The binder, an antibody Fv, covers a patch on a glutaredoxin family protein from Gammaproteobacteria. The patch takes in an exposed strand, a neighbouring helix with hydrophobic and acidic side chains, and the basic N-terminal segment.

Target: MTRRVAKLYVTDDCSLCDIALDMLIRSKVMSGVVLTTVDVALDDDLFTTYGDLIPVLAYAGNTMNWPFTMTDIESFIAQSEKRS

Starting design: VH: DVQLQESGPSLVKPSQTLSLTCSVTGDSDTYDFWSWIRKFPGNRLEYMGYVDYFSDTSYNPSLKSRISITRDTSKNQYYLDLNSVTTEDTATYYCANLWAEYWGQGTLVTVSA VL: DIVLTQSPATLSVTPGNSVSLSCRASQSVGRNLHWYQQKSHESPRLLIKYTRYSASGIPSRFRGRGRGTRFRLSINSVETEDFGMYFCQQISDDNDTFGGGTKLEIK

Structure prediction before any mutation:
């Protein structure tokens, strides 16, 4: 019943977040997960954890901080699938 | 290219189980999610649920007690079973991939005595 | 449940003019808002995903924008093939919902 959800932690007016989202949308490996964005400014705990690190990609209990490449995305998803 | 085609009965009696098949042709890649969506009279769309490439499912909570989505990867077919139907289940039923880039043609199912 | 409210219900336009369709969410959906087109006697097709990213093969006259609870789909220089229904959709961790649709018709 649990969806395979990847989260991208972002804020408004974040040009690096826009670049990261565009990369994820174009990545073929992401077609196998539900990608959602989460605005860290709306939650104090998230802002404390990720506010200086955004954009941050999270999946299957793992995180990957910016910067990352298309190859990094592919490796991150593949390695996270193994551990889950 | 991926093509989807729904098949099954066009008329089902109340209290019966509505059973539909989605046949997928084209791309052999099985990483996609395969979903069922229905359109009621009056143009309201409802996302019913999906089955993923590990055969795990996700259902609309409003349907959770009555719905089952399954797959047969050897036939490239995906199935919808909706139990205990009423006239309110009358709709056009579509199969699609999760991101709905590929949709079937839709099949109208009428629930009537 | 997240409710998506589309307005207007019907929009009449002369081909060549531009229009803007509205979708509002009952709570923030971030950028997780997608747009579909359904012409008469056809299946829906995806136009825009994640607020502003065009699906494959979608003409550039279709543009999306918005964030949080307020989203818009713009169609610049409407063509005769654009008439039909338009739906917004949100996909969350545990549920998917569609808006009620906007009918785009010839003036």

All structures here are models, so every effect on binding is a prediction rather than a measurement. Residues are numbered sequentially along each chain, not by an antibody scheme. Each step is built on and compared with the running best, initially the starting design.

## Step 1

Light-chain Y53I + N95E leaves predicted binding about the same. In CDR-L2, isoleucine keeps the tyrosine's contacts with target L21 and I25 but misses D22, while light-chain E95 gains a backbone hydrogen bond to target R3. These may offset each other, and neither substitution is kept.

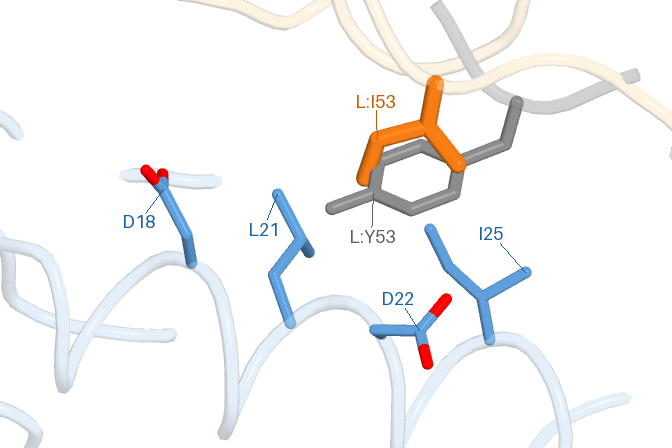
Light-chain Y53I beside target L21, D22 and I25, with the old side chain gray, the new one orange and target residues blue. Throughout, dashed lines are the polar contacts of just the one model drawn; the discussion ignores those that don't recur across predictions.

## Step 2

With heavy-chain Y50R + Y53F + Y59K and light-chain D96E, predicted binding is weaker, and the complex cannot be modelled reliably. Heavy-chain Y50 and light-chain D96 both met target R3, through packing and a salt bridge respectively. Putting arginine beside arginine may cause repulsion, though no substitution is isolated.

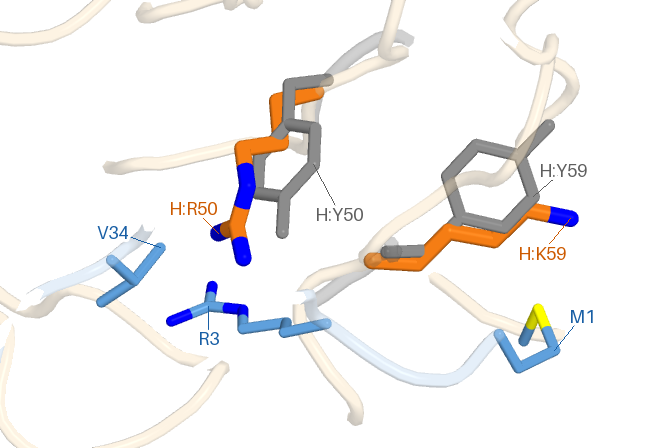
Heavy-chain Y50R + Y59K laid onto the earlier pose, with target M1, R3 and V34.

## Step 3

Light-chain N32K + I91P makes predicted binding much weaker, with no dependable pose. Light-chain N32 lay against target T36 and hydrogen-bonded to the T37 backbone. Lysine may be too long for that fit, and proline could distort CDR-L3.

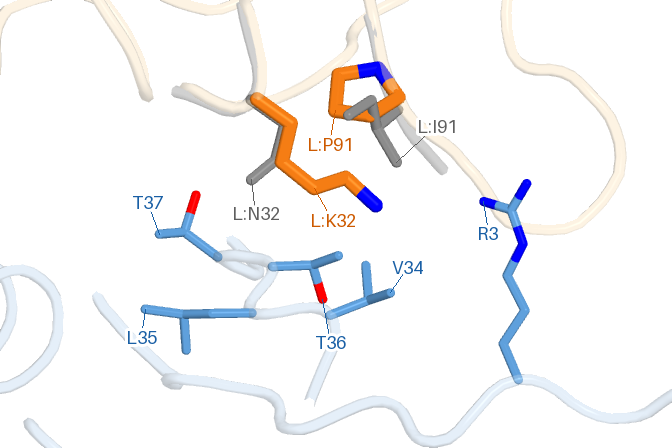
Light-chain N32K + I91P laid onto the earlier pose, near target V34, T36 and T37.

## Step 4

For heavy-chain S58R + L98T and light-chain G30R + Y50I, predicted binding is much weaker and the placement uncertain. Light-chain Y50 rested on target I25 and L35 and hydrogen-bonded to the L35 backbone, which an isoleucine side chain cannot do. Heavy-chain S58R also puts positive charge where serine bonded to target R3. Either could contribute.

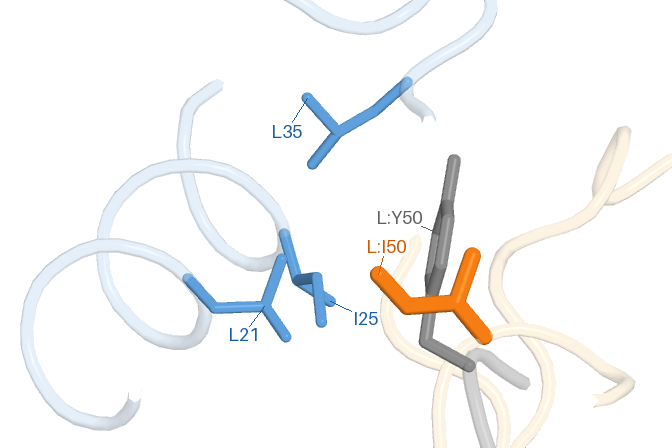
Light-chain Y50I with target L21, I25 and L35.

## Step 5

Light-chain K49W + D96E gives weaker predicted binding and no trustworthy pose. Light-chain K49, a framework residue, lay against target I25, where tryptophan may be too bulky. D96E also appeared in step 2, so disturbing its salt bridge to target R3 is another possible cause.

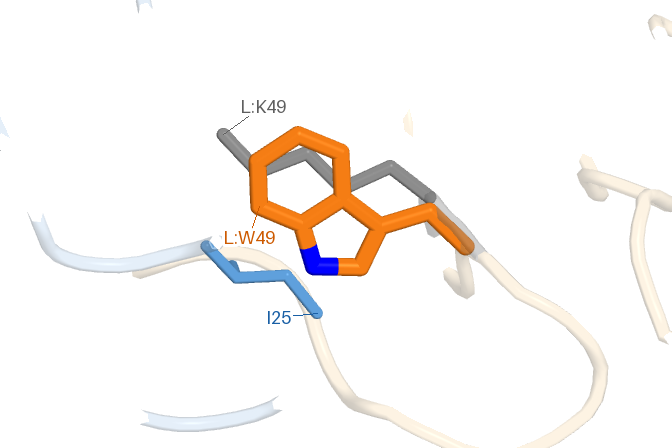
Light-chain K49W next to target I25.

## Step 6

Heavy-chain F33Y and light-chain Y53F together leave predicted binding essentially unchanged. Heavy-chain Y33 adds a hydrogen bond to the target G32 backbone but loses contact with V33. Light-chain F53 covers target L21, D22 and I25 as tyrosine did. The starting design remains the running best.

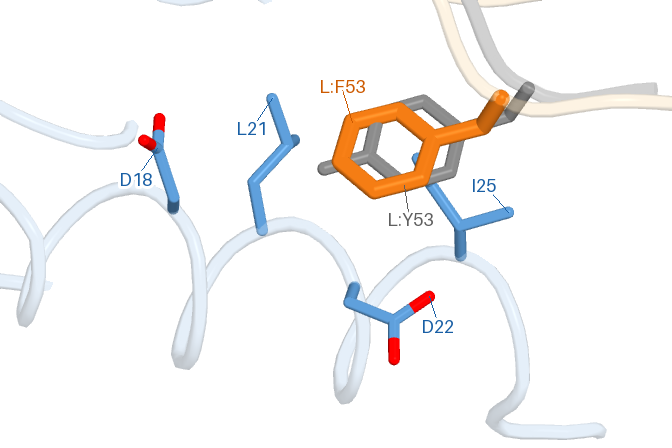
Light-chain Y53F against target L21, D22 and I25.

## Step 7

With heavy-chain Y31D and light-chain G30S, predicted binding is stronger, and both are carried forward. In CDR-L1, glycine only grazed target T37, whereas serine packs against it and forms a hydrogen bond. That is the likelier source of the gain, since heavy-chain position 31 hardly reaches the target before or after. The gain comes despite light-chain R52 losing its salt bridge to target D18.

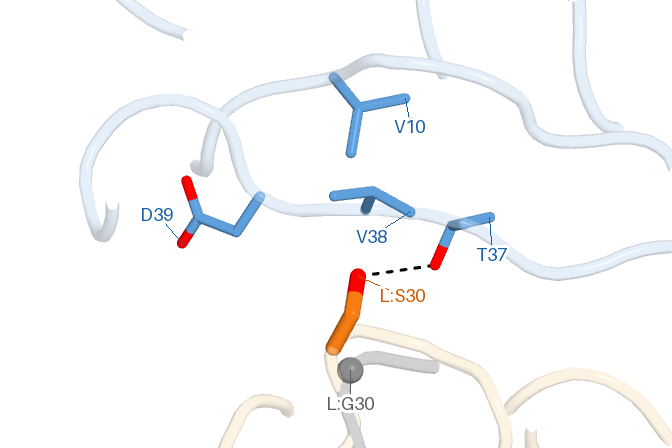
Light-chain G30S near target V10, T37 and D39.

## Step 8

Heavy-chain L98V and light-chain S30D + R31I + I91V make predicted binding much weaker. Light-chain R31 had a salt bridge to target D18, hydrogen bonds to T11 and T37, and packing against L21; isoleucine only touches L35. The binder shifts, and heavy-chain contacts with target R3 and R4 are lost. Removing the positive charge is a plausible cause, though untested alone.

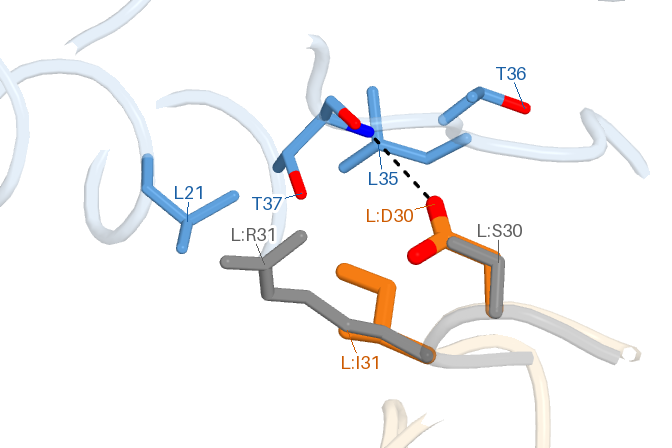
Light-chain R31I + S30D with target L21, L35 and T37, the old binder laid onto the new pose.

## Step 9

After heavy-chain D31S + D32E and light-chain S30Y + N32D, predicted binding is weaker. Light-chain Y30 reaches target V10, C17 and D18, but the pose moves and light-chain R31 loses its hydrogen bonds to target T11 and T37. Light-chain D32 keeps only the bond to the target T37 backbone. The new contacts apparently do not repay the disturbed fit along the strand.

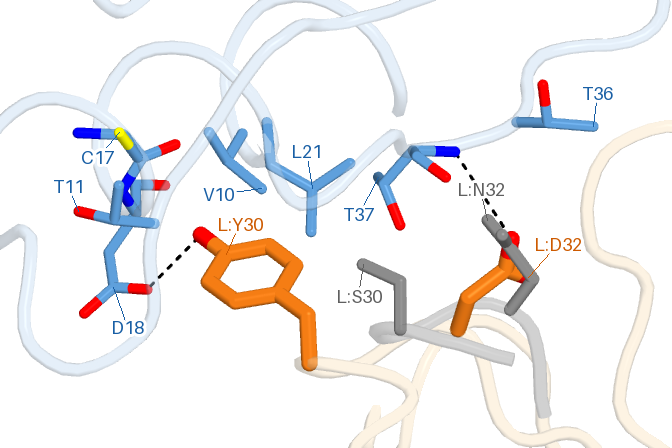
Light-chain S30Y + N32D among target V10, D18, T36 and T37.

## Step 10

Heavy-chain D52N + F54W + S58G and light-chain N95G make little difference to predicted binding and are not kept. The heavy chain loses the D52 salt bridge to target R4 and the S58 hydrogen bond to target R3, while its new tryptophan still lies against R4. Those polar contacts may be worth little, perhaps because they are exposed to water.

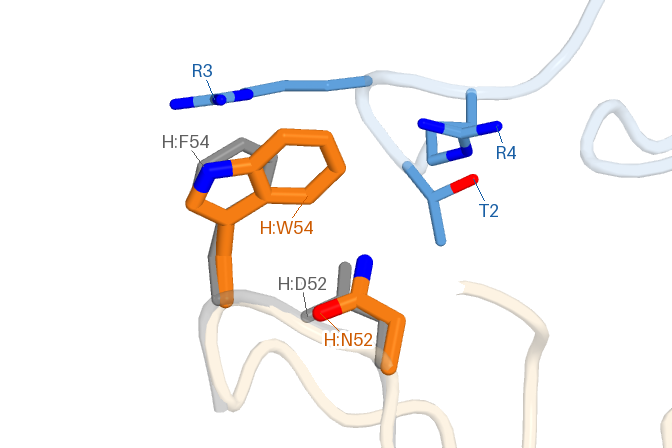
Heavy-chain F54W + D52N with target T2, R3 and R4, the old binder laid onto the new pose.

## Step 11

Light-chain Y53F, this time alone, yields stronger predicted binding and joins the running best. The ring stays on target L21, D22 and I25 but gives up a hydrogen bond to the D18 backbone, and light-chain R31 gains contact with target V10. A less polar ring may suit this helix face. In step 6 it had a partner substitution and a different background, and the contacts do not explain the differing outcomes.

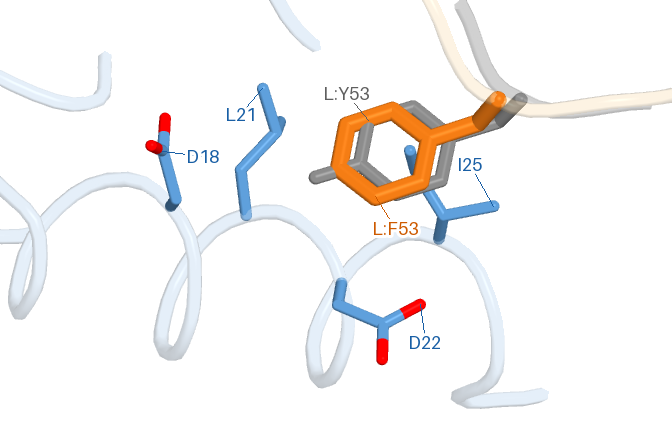
Light-chain Y53F with target D18, L21, D22 and I25.

## Step 12

Light-chain K49R + Y50K + R52W + F53L leaves predicted binding much weaker, without a credible pose. The combination removes the aromatic rings covering target L21, I25 and L35, along with the positive charge that by now pairs with target D18 again. Lysine is probably a poor cover for that hydrophobic surface.

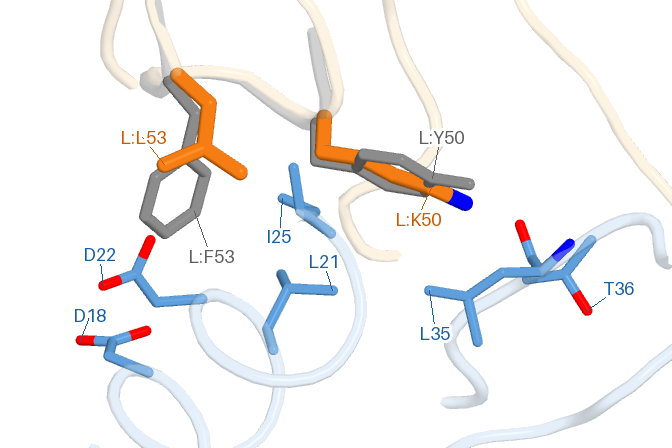
Light-chain Y50K + F53L laid onto the earlier pose, with target L21, I25 and L35.

## Step 13

With light-chain S30L alone, predicted binding is much weaker, and the model settles on no clear arrangement. Leucine cannot reproduce serine's side-chain hydrogen bond to target T37. Since glycine was tolerated, bulk is probably the greater problem, consistent with the arginine, aspartate and tyrosine variants.

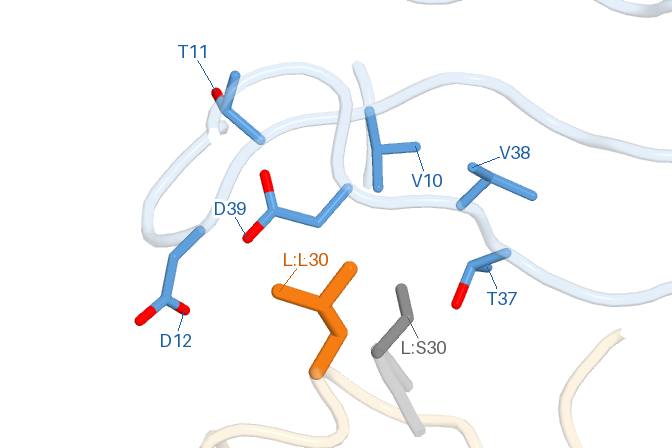
Light-chain S30L near target V10, T37 and D39.

## Step 14

Heavy-chain Y50Q + W99L and light-chain Y50I + F53R produce much weaker predicted binding. Light-chain R53 gains a salt bridge to target D22 but leaves L21, and light-chain I50 loses both packing and hydrogen bonding with target L35. Light-chain R31 also parts from target D18. Heavy-chain Q50 bonds to target R3, yet the added polar contacts seem unable to replace the aromatic packing.

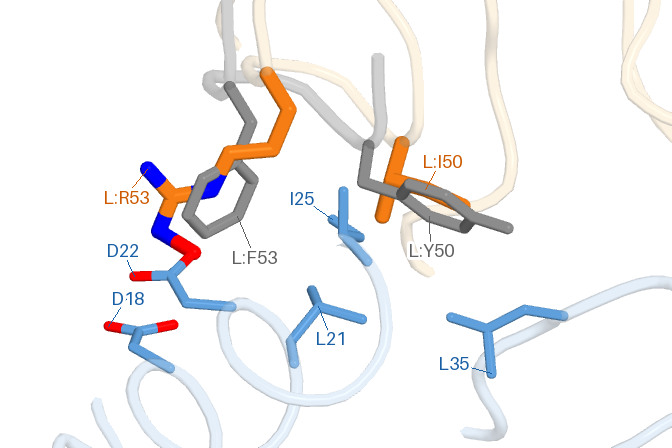
Light-chain F53R + Y50I with target L21, D22, I25 and L35.

## Step 15

For heavy-chain F33Y + L98G and light-chain R31K + R52K, predicted binding is stronger, and this becomes the running best. Both lysines preserve salt bridges to target D18, and heavy-chain Y33 keeps the packing on target G32, V33 and V34. In CDR-H3, W99 now lies against target I25 and hydrogen-bonds to the M30 backbone, possibly because the adjacent glycine gives it room. The heavy-chain D52 salt bridge to target R4 is lost. No single substitution can be credited.

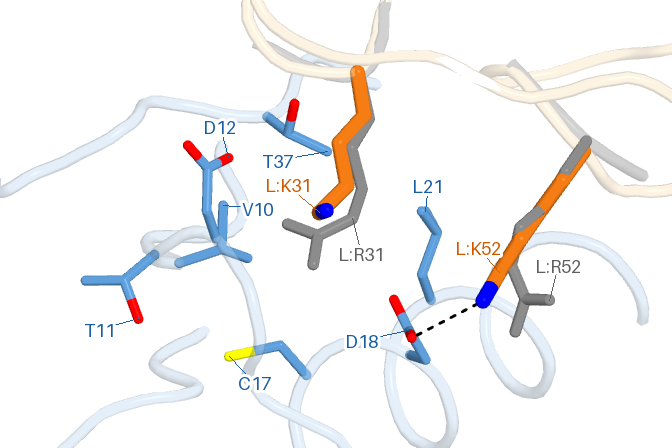
Light-chain R31K + R52K with target V10, D18, L21 and T37.

## Step 16

Heavy-chain Y33F and light-chain N32E + Y50E + D96H make predicted binding much weaker, with no reliable pose. Light-chain N32 and Y50 both hydrogen-bonded to the target strand's backbone, at T37 and L35. Glutamate normally cannot donate a side-chain hydrogen bond, and at position 50 it brings charge to a hydrophobic patch. Light-chain D96 no longer had a steady contact to lose.

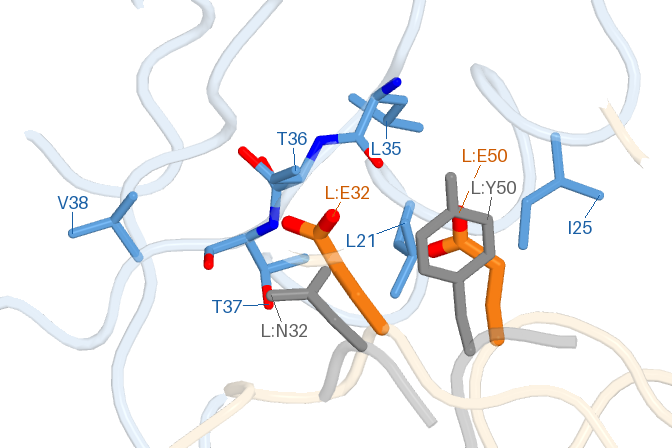
Light-chain N32E + Y50E laid onto the earlier pose, with target I25, L35 and T37.

## What the predictions favor

The best design comes from step 15 and carries heavy-chain Y31D + F33Y + L98G and light-chain G30S + R31K + R52K + Y53F. Its predicted binding is much stronger than the starting design's, and its interface is modelled with confidence.

Final design: VH: DVQLQESGPSLVKPSQTLSLTCSVTGDSDTDDYWSWIRKFPGNRLEYMGYVDYFSDTSYNPSLKSRISITRDTSKNQYYLDLNSVTTEDTATYYCANGWAEYWGQGTLVTVSA VL: DIVLTQSPATLSVTPGNSVSLSCRASQSVSKNLHWYQQKSHESPRLLIKYTKFSASGIPSRFRGRGRGTRFRLSINSVETEDFGMYFCQQISDDNDTFGGGTKLEIK

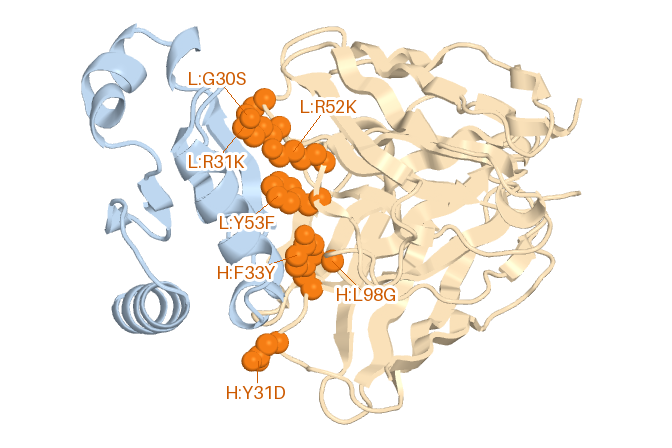
The final complex, with the target pale blue, the binder pale orange and side chains that differ from the start as orange spheres.

The predictions favor aromatic cover for target L21, I25 and L35, supplied by light-chain Y50 and F53 and heavy-chain W99, with heavy-chain Y33 over target G32 to V34. Along target T36 and T37, they favor compact, neutral hydrogen-bonding side chains at light-chain S30 and N32. Target D18 suits positive charge at light-chain 31 and 52, where lysine serves. Salt bridges to target R3 and R4 appear more dispensable.

The changes to avoid are bulk at light-chain 30, charge at light-chain 32, loss of positive charge at light-chain 31, and replacement of light-chain Y50. Only the first was tested alone; the rest are inferred from combined substitutions.